# Fitting an antibody to the polar loops of a lipid A deacylase

A surface of small and polar side chains is hard to grip. It offers little hydrophobic area to bury, and each polar group that a binder covers needs a partner to replace the water it loses. This site on lipid A deacylase from Methylopumilus posed that problem, and it lay mostly in loops, with acidic and basic residues mixed in.

Target sequence: MKKQILLSCLSLYLAPHLLCAQESNGLGIDSVSIEAGSSFSDKDKDTNMGRLGVQWNWNEPLYKNNSIVLKGYWDATVGYWHTEDSAGTHSVGDFGITPVLRLQANGSEKFVPYVELGIGAHYLTEKTITQNKQFSTNFQFGDHIAAGIKFGEHDAFAIAYRLQHLSNAGIDHPNPGINFHQIRLEYNF

Starting antibody Fv: VH: QVQLVQSGAEVKKPGASVKVSCKASGYTFSGYAINWMRQAPGQGLEWMGWINGGDGTTKYADKFQGRVTFTLDTSISTAYMELSRLRSDDTAVYYCARLEVEYNAFGYWGQGTLVTVSS VL: DVVMTQSPLSLPVTLGQPASISCRSSQSYEFPDGTALLHWYLQKPGQSPQLLIYKVSNRLSGVPDRFSGSGSGTDFTLKISRVEAEDVGVYYCMQALQEPFTFGQGTKLEIK

A model of the two together, with the target as the first chain:
Amino acid sequence: MKKQILLSCLSLYLAPHLLCAQESNGLGIDSVSIEAGSSFSDKDKDTNMGRLGVQWNWNEPLYKNNSIVLKGYWDATVGYWHTEDSAGTHSVGDFGITPVLRLQANGSEKFVPYVELGIGAHYLTEKTITQNKQFSTNFQFGDHIAAGIKFGEHDAFAIAYRLQHLSNAGIDHPNPGINFHQIRLEYNF
Amino acid sequence: QVQLVQSGAEVKKPGASVKVSCKASGYTFSGYAINWMRQAPGQGLEWMGWINGGDGTTKYADKFQGRVTFTLDTSISTAYMELSRLRSDDTAVYYCARLEVEYNAFGYWGQGTLVTVSS
Amino acid sequence: DVVMTQSPLSLPVTLGQPASISCRSSQSYEFPDGTALLHWYLQKPGQSPQLLIYKVSNRLSGVPDRFSGSGSGTDFTLKISRVEAEDVGVYYCMQALQEPFTFGQGTKLEIK
Repeated sequence: MKKQILLSCLSLYLAPHLLCAQESNGLGIDSVSIEAGSSFSDKDKDTNMGRLGVQWNWNEPLYKNNSIVLKGYWDATVGYWHTEDSAGTHSVGDFGITPVLRLQANGSEKFVPYVELGIGAHYLTEKTITQNKQFSTNFQFGDHIAAGIKFGEHDAFAIAYRLQHLSNAGIDHPNPGINFHQIRLEYNF
Repeated sequence: QVQLVQSGAEVKKPGASVKVSCKASGYTFSGYAINWMRQAPGQGLEWMGWINGGDGTTKYADKFQGRVTFTLDTSISTAYMELSRLRSDDTAVYYCARLEVEYNAFGYWGQGTLVTVSS
Repeated sequence: DVVMTQSPLSLPVTLGQPASISCRSSQSYEFPDGTALLHWYLQKPGQSPQLLIYKVSNRLSGVPDRFSGSGSGTDFTLKISRVEAEDVGVYYCMQALQEPFTFGQGTKLEIK
């Protein structure tokens, strides 16, 4: 499946939900997160990253039954990427905002599994990511899938494994993109 | 203007060590790596590795792992390459160079340092 | 390691005539967008190498337009349309996609 086709379809599908979500989220922060990961590629150098985030839940579930809940939230993040290579040190700041869909098990369980899908907007402070990877735009789309579990008292904690792709969807060239695998920890108030 | 100025020629006996300096100017030293290459007489160029000008992180080509050491003196914007347990086939001109991110190529080279290893 | 093979290794040329240097890599190596990190350097007698052509076909600023590069996959070519006396030296191709970075054996260009 071509990345640009998938991204285009997903963007069109999510646009109406973005408008609705913005209207519904006017209260306080619902959760915070910390995230770490590294890039994976068939090239020599991996980029390591860390990210902090705050989240605002959308007011109502998109779908709910006895077994599952589909809900959405806004994820606002600040991140830092770091690579050492033959050209030197590459450091990149990453500011993102992502609407996220989470499908989770329904109920007051000790252990609540979930999956996520998100497509967001990211601003990078640098376009040179590694010696061999240069983006043409500071703006990037960031799309991810994740699987995780919620646990602890009142399901306040979560841990997840994420796969995230950033690219500019062909808006300008070069557009090499970058893929991360990440671990995310989350605390819900 | 970016410049890389290397130390002078050296003559060494087999089994000794040599330390070549590369003084950088005209740019922010800590933002770039210094790469090292060598060229045996009448031969082509061979990449030896790099050292990061900021934190001193190093990468060595497998062929030289265990014999070569890169170090820095950041106060004078200088990188060093030390090659130990010298053999006669280590006779070469040694170059430092900076890789240019825009080109992905070595745009600035030192003038070269001849190291001669003879008994 | 990627082996870079140049031919010819010796290239005597009459002033004003064209010259052509071939470089073949042991592996095809391109980014998904088709970019190849294949570069050409000239080492004039008694000097350090200097970059001429980067990424197959791009002339570095200040390099005369009589120099051109081409190629794809594993086969690359540097051409000089009319050789001048200042072009004497050894020409190297280099790949920079994969560490260790590797150079061709060199092509010594001389005026006959």

HC and LC mark the antibody's heavy and light chains, each numbered sequentially. All structures and binding outcomes here were computed, not measured.

In the starting model, the HC loops gathered around target E84 to T89, while CDR-H3 and the LC loops met target Q131, N132 and Q134. Each trial edited the best variant so far, called the working design, and was compared with it.

## 1. LC L60->F

LC L60, in CDR-L2, had no consistent contact with the target. Replacing it with phenylalanine gave a poorer predicted binder, and leucine stayed. The variant could not be placed reliably on the target, and the contacts did not explain the loss.

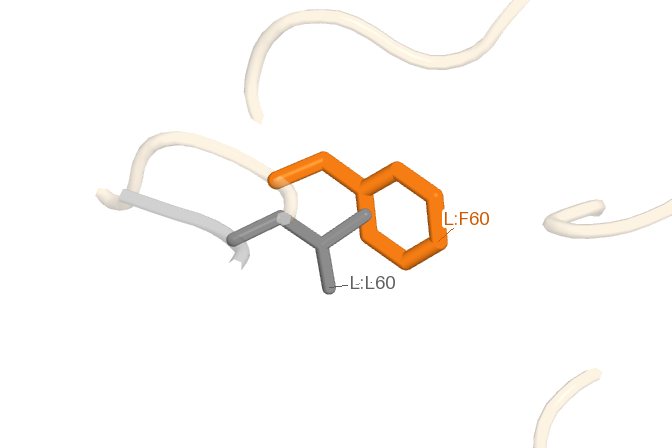
LC L60->F is shown with the old side chain in gray and the new one in orange, with no target residue (blue in other close-ups) near enough to draw. In every panel, a dashed line is a polar contact in that particular model; a bond that most other predictions lack is treated as absent in the text.

## 2. LC E99->H

In CDR-L3, LC E99 formed a salt bridge with target K45. The histidine variant scored below the working design and was dropped. Its position on the target was uncertain, but histidine is mostly uncharged at neutral pH, so losing the attraction to lysine was a plausible cost.

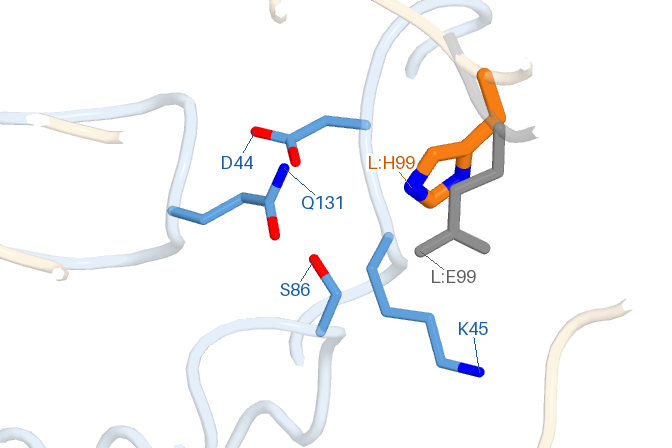
LC E99->H is shown with target D44, K45, S86 and Q131.

## 3. HC L99->H

HC L99, in CDR-H3, lay against target S86, A87 and Q131, spanning two loops. With histidine there, the antibody was predicted to bind more weakly, so leucine was retained. No dependable complex emerged. A flat, polar ring may have fitted this junction less well than an aliphatic chain.

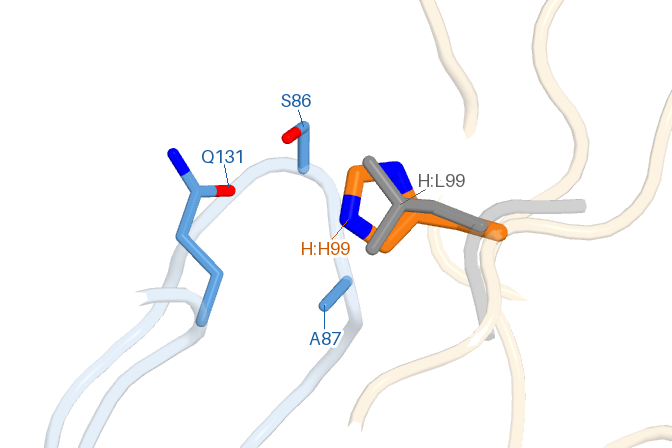
HC L99->H appears beside target S86, A87 and Q131.

## 4. LC F31->L

The ring of LC F31, in CDR-L1, rested on target N132. Leucine made a better predicted binder, which became the working design.

LC L31 still touched target N132, and its neighbors gained contacts: LC Y29 with target K43, LC P32 with target P176, and LC D33 with target P174. The smaller side chain probably let the whole loop settle closer.

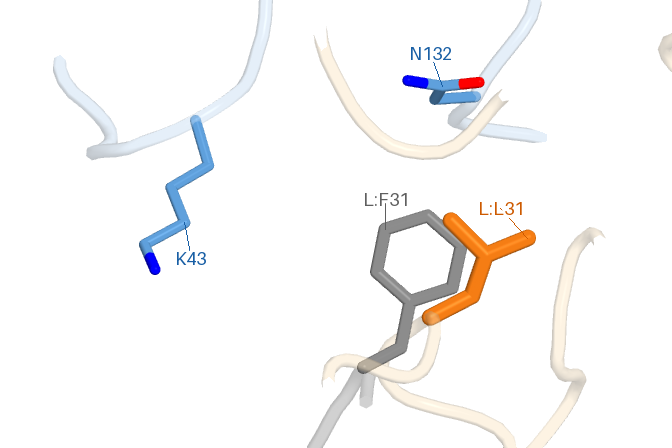
LC F31->L is shown with target K43 and N132.

## 5. HC W50->D

HC W50, in CDR-H2, spread its indole ring across target E84, D85 and S86. The aspartate variant scored far below the working design and was discarded. It had no trustworthy bound arrangement. The edit removed a broad packing surface and put a negative charge near acidic target residues, and either could have hurt.

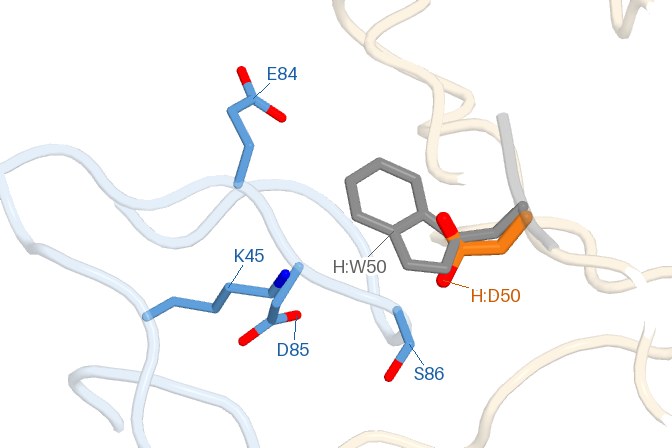
HC W50->D is laid onto the earlier design's pose, with target K45, E84, D85 and S86.

## 6. LC D33->E

LC D33, in CDR-L1, sat against target P174, and glutamate offered the same charge on a longer chain. Predicted binding was essentially unchanged, so aspartate stayed. LC E33 only grazed target P176, suggesting that the extra reach found no useful partner.

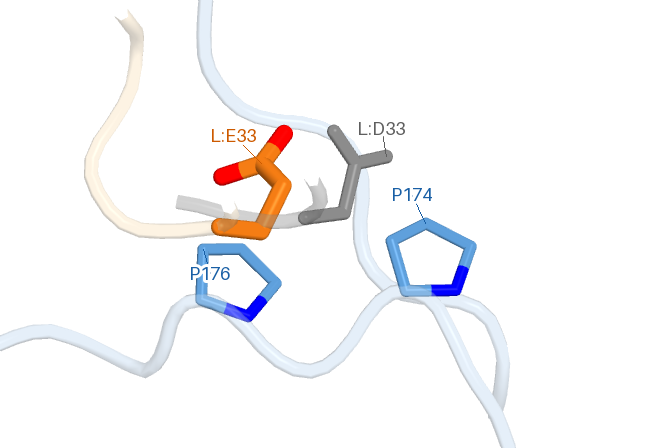
LC D33->E appears with target P174 and P176.

## 7. HC A33->V

The backbone of HC A33, in CDR-H1, was hydrogen-bonded to the backbone of target A87. Valine produced a much poorer predicted binder and was not kept. Its contacts could not be assigned with confidence. Backbone pairing needs a close approach, and valine's additional methyl groups likely held the chains apart.

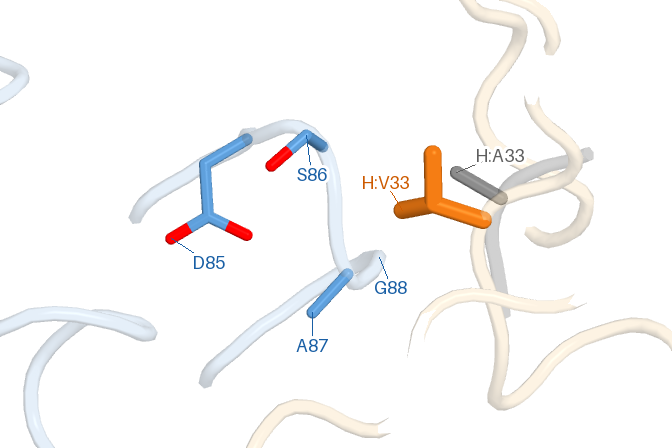
HC A33->V is overlaid on the earlier design's pose, beside target D85, S86, A87 and G88.

## 8. HC N104->R

From CDR-H3, HC N104 made hydrogen bonds to target N132 and the backbone of target Q131. The arginine variant was predicted to bind far more weakly, and asparagine remained. Modelling left the new interface unresolved. Arginine was probably too long to reproduce the bonds of a compact, neutral amide.

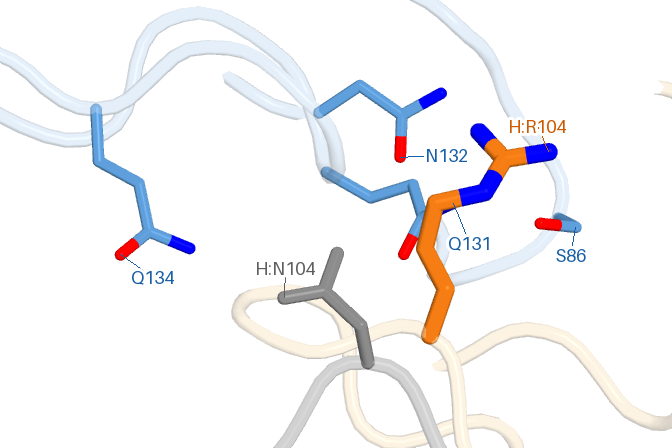
HC N104->R is placed on the earlier design's pose, with target S86, Q131, N132 and Q134.

## 9. LC A96->S

LC A96, in CDR-L3, lightly brushed target Q131 and N132. The serine variant scored above the working design and replaced it.

LC S96 touched the same residues just as lightly, while the contacts of LC Y29 with target K43 and LC P32 with target P176 disappeared. A hydroxyl may have suited these polar surroundings, but the contacts did not account for the gain.

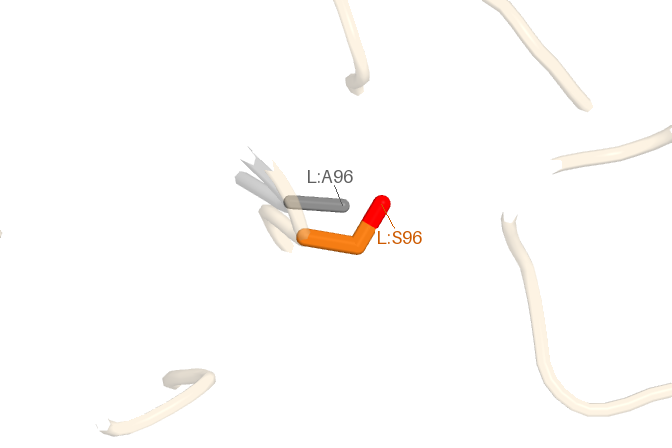
LC A96->S is shown with no target residue close enough to draw.

## 10. LC D33->Y

In the working design, LC D33 now made only glancing contact with target P174. Tyrosine at this CDR-L1 position gave a far poorer predicted binder and was set aside. No reliable binding geometry was found. Since glutamate had been tolerated, the bulky ring or the lost charge might have been responsible, and this trial could not separate them.

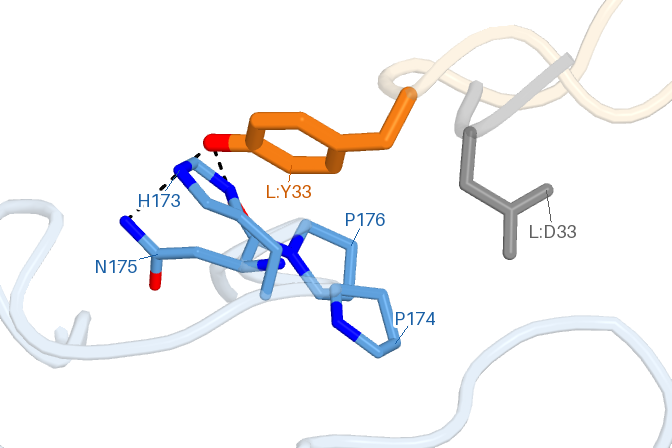
LC D33->Y appears with target H173, P174, N175 and P176.

## 11. HC D55->S

HC D55, in CDR-H2, held its negative charge close to that of target E84. With serine in its place, the antibody was predicted to bind more tightly, and the edit was carried forward.

HC S55 formed a hydrogen bond to target E84. The likely benefit was twofold: a repulsion was removed, and the target carboxylate gained a hydroxyl donor.

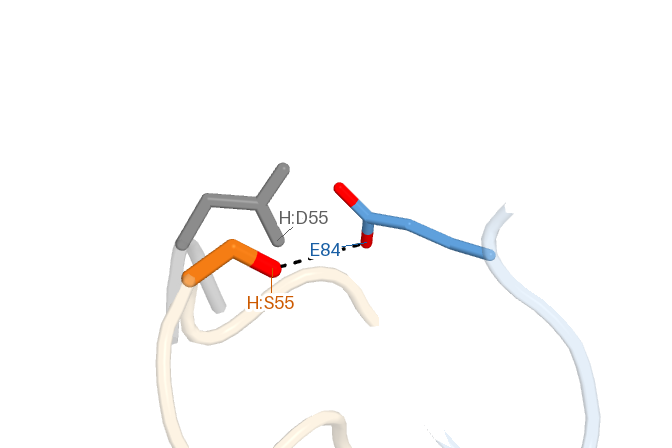
HC D55->S is shown beside target E84.

## 12. HC L99->M

HC L99 still spanned target S86, A87 and Q131 from CDR-H3. Methionine scored about level with it, so the working design kept leucine. HC M99 covered target S86 and A87 but no longer Q131. Together with the histidine result, this suggested that nonpolar, non-aromatic character mattered more than exact shape.

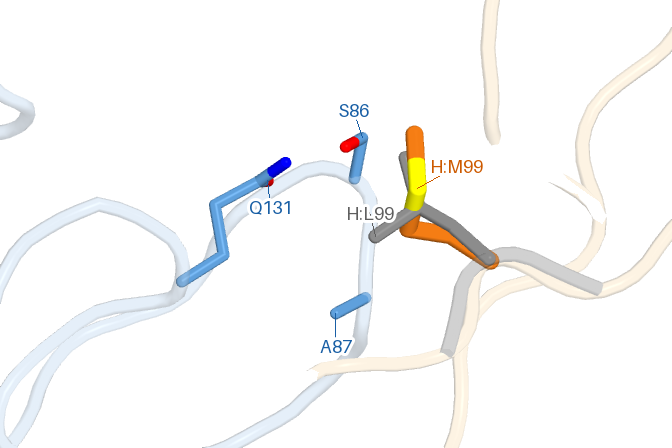
HC L99->M appears with target S86, A87 and Q131.

## 13. LC D33->V

LC D33 was again resting on target P174 when it was changed to valine. The variant was neither a better nor a poorer predicted binder and was not adopted.

LC V33 kept the proline contact, although LC L31 lost its contact with target N132. The negative charge thus appeared dispensable, leaving bulk as the likelier explanation for the tyrosine result.

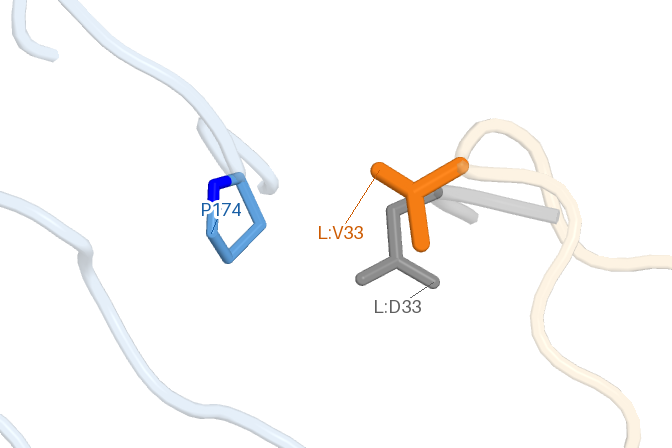
LC D33->V is shown with target P174.

## 14. HC N35->Y

HC N35, in CDR-H1, was hydrogen-bonded to the backbone of target S86. Tyrosine scored far below asparagine, and the working design stood. The variant found no convincing seat on the target. A large ring probably both broke the hydrogen bond and crowded the target loop.

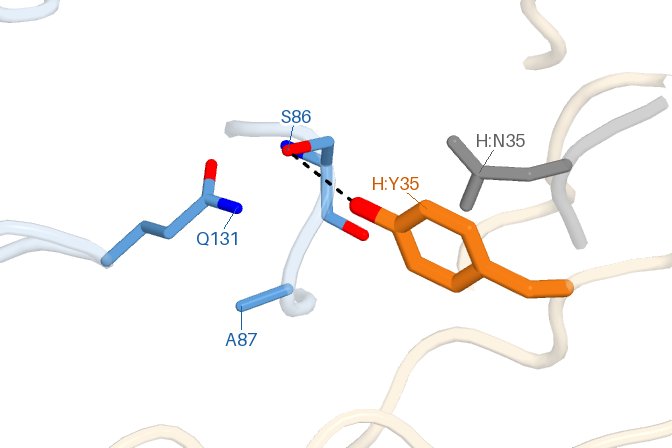
HC N35->Y appears beside target S86, A87 and Q131.

## The resulting design

The best design overall combined LC F31->L, LC A96->S and HC D55->S. It was a far better predicted binder than the start, although confidence in its modelled interface was only moderate.

Final sequence: VH: QVQLVQSGAEVKKPGASVKVSCKASGYTFSGYAINWMRQAPGQGLEWMGWINGGSGTTKYADKFQGRVTFTLDTSISTAYMELSRLRSDDTAVYYCARLEVEYNAFGYWGQGTLVTVSS VL: DVVMTQSPLSLPVTLGQPASISCRSSQSYELPDGTALLHWYLQKPGQSPQLLIYKVSNRLSGVPDRFSGSGSGTDFTLKISRVEAEDVGVYYCMQSLQEPFTFGQGTKLEIK

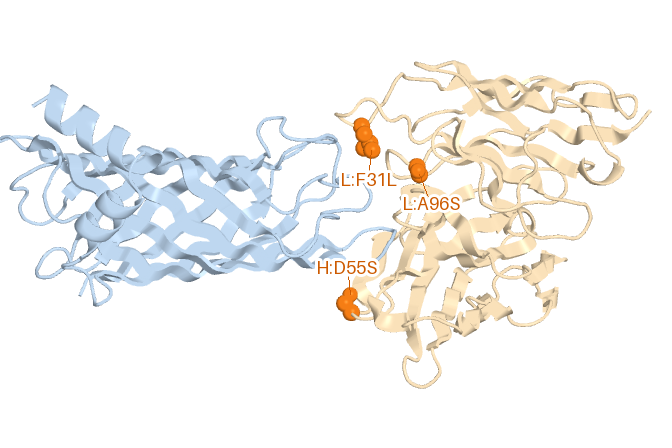
The whole final complex shows the target in pale blue and the binder in pale orange, with side chains that differ from the start as orange spheres.

## What this target wants from a binder

The predictions favored a close fit around target E84 to A87. That meant a very small side chain at HC A33, a short amide at HC N35, a broad aromatic at HC W50, and leucine or methionine at HC 99. Beside target E84, a neutral hydrogen-bond donor at HC 55 was preferred to an acid. HC N52, HC T57 and LC F101 also made contacts in this region but were never varied.

Around target Q131 and N132, the predictions favored the compact amide of HC N104, leucine over phenylalanine at LC 31, and serine over alanine at LC 96. LC 33, next to target P174, accepted aspartate, glutamate or valine. Leucine at LC 60 and glutamate at LC 99 were also worth keeping, although the latter's salt bridge to target K45 was absent from the final model.

The changes to avoid, by these predictions, were added bulk where the antibody met the target's backbone, acids facing target E84 and D85, histidine at HC 99, and a large ring at LC 33.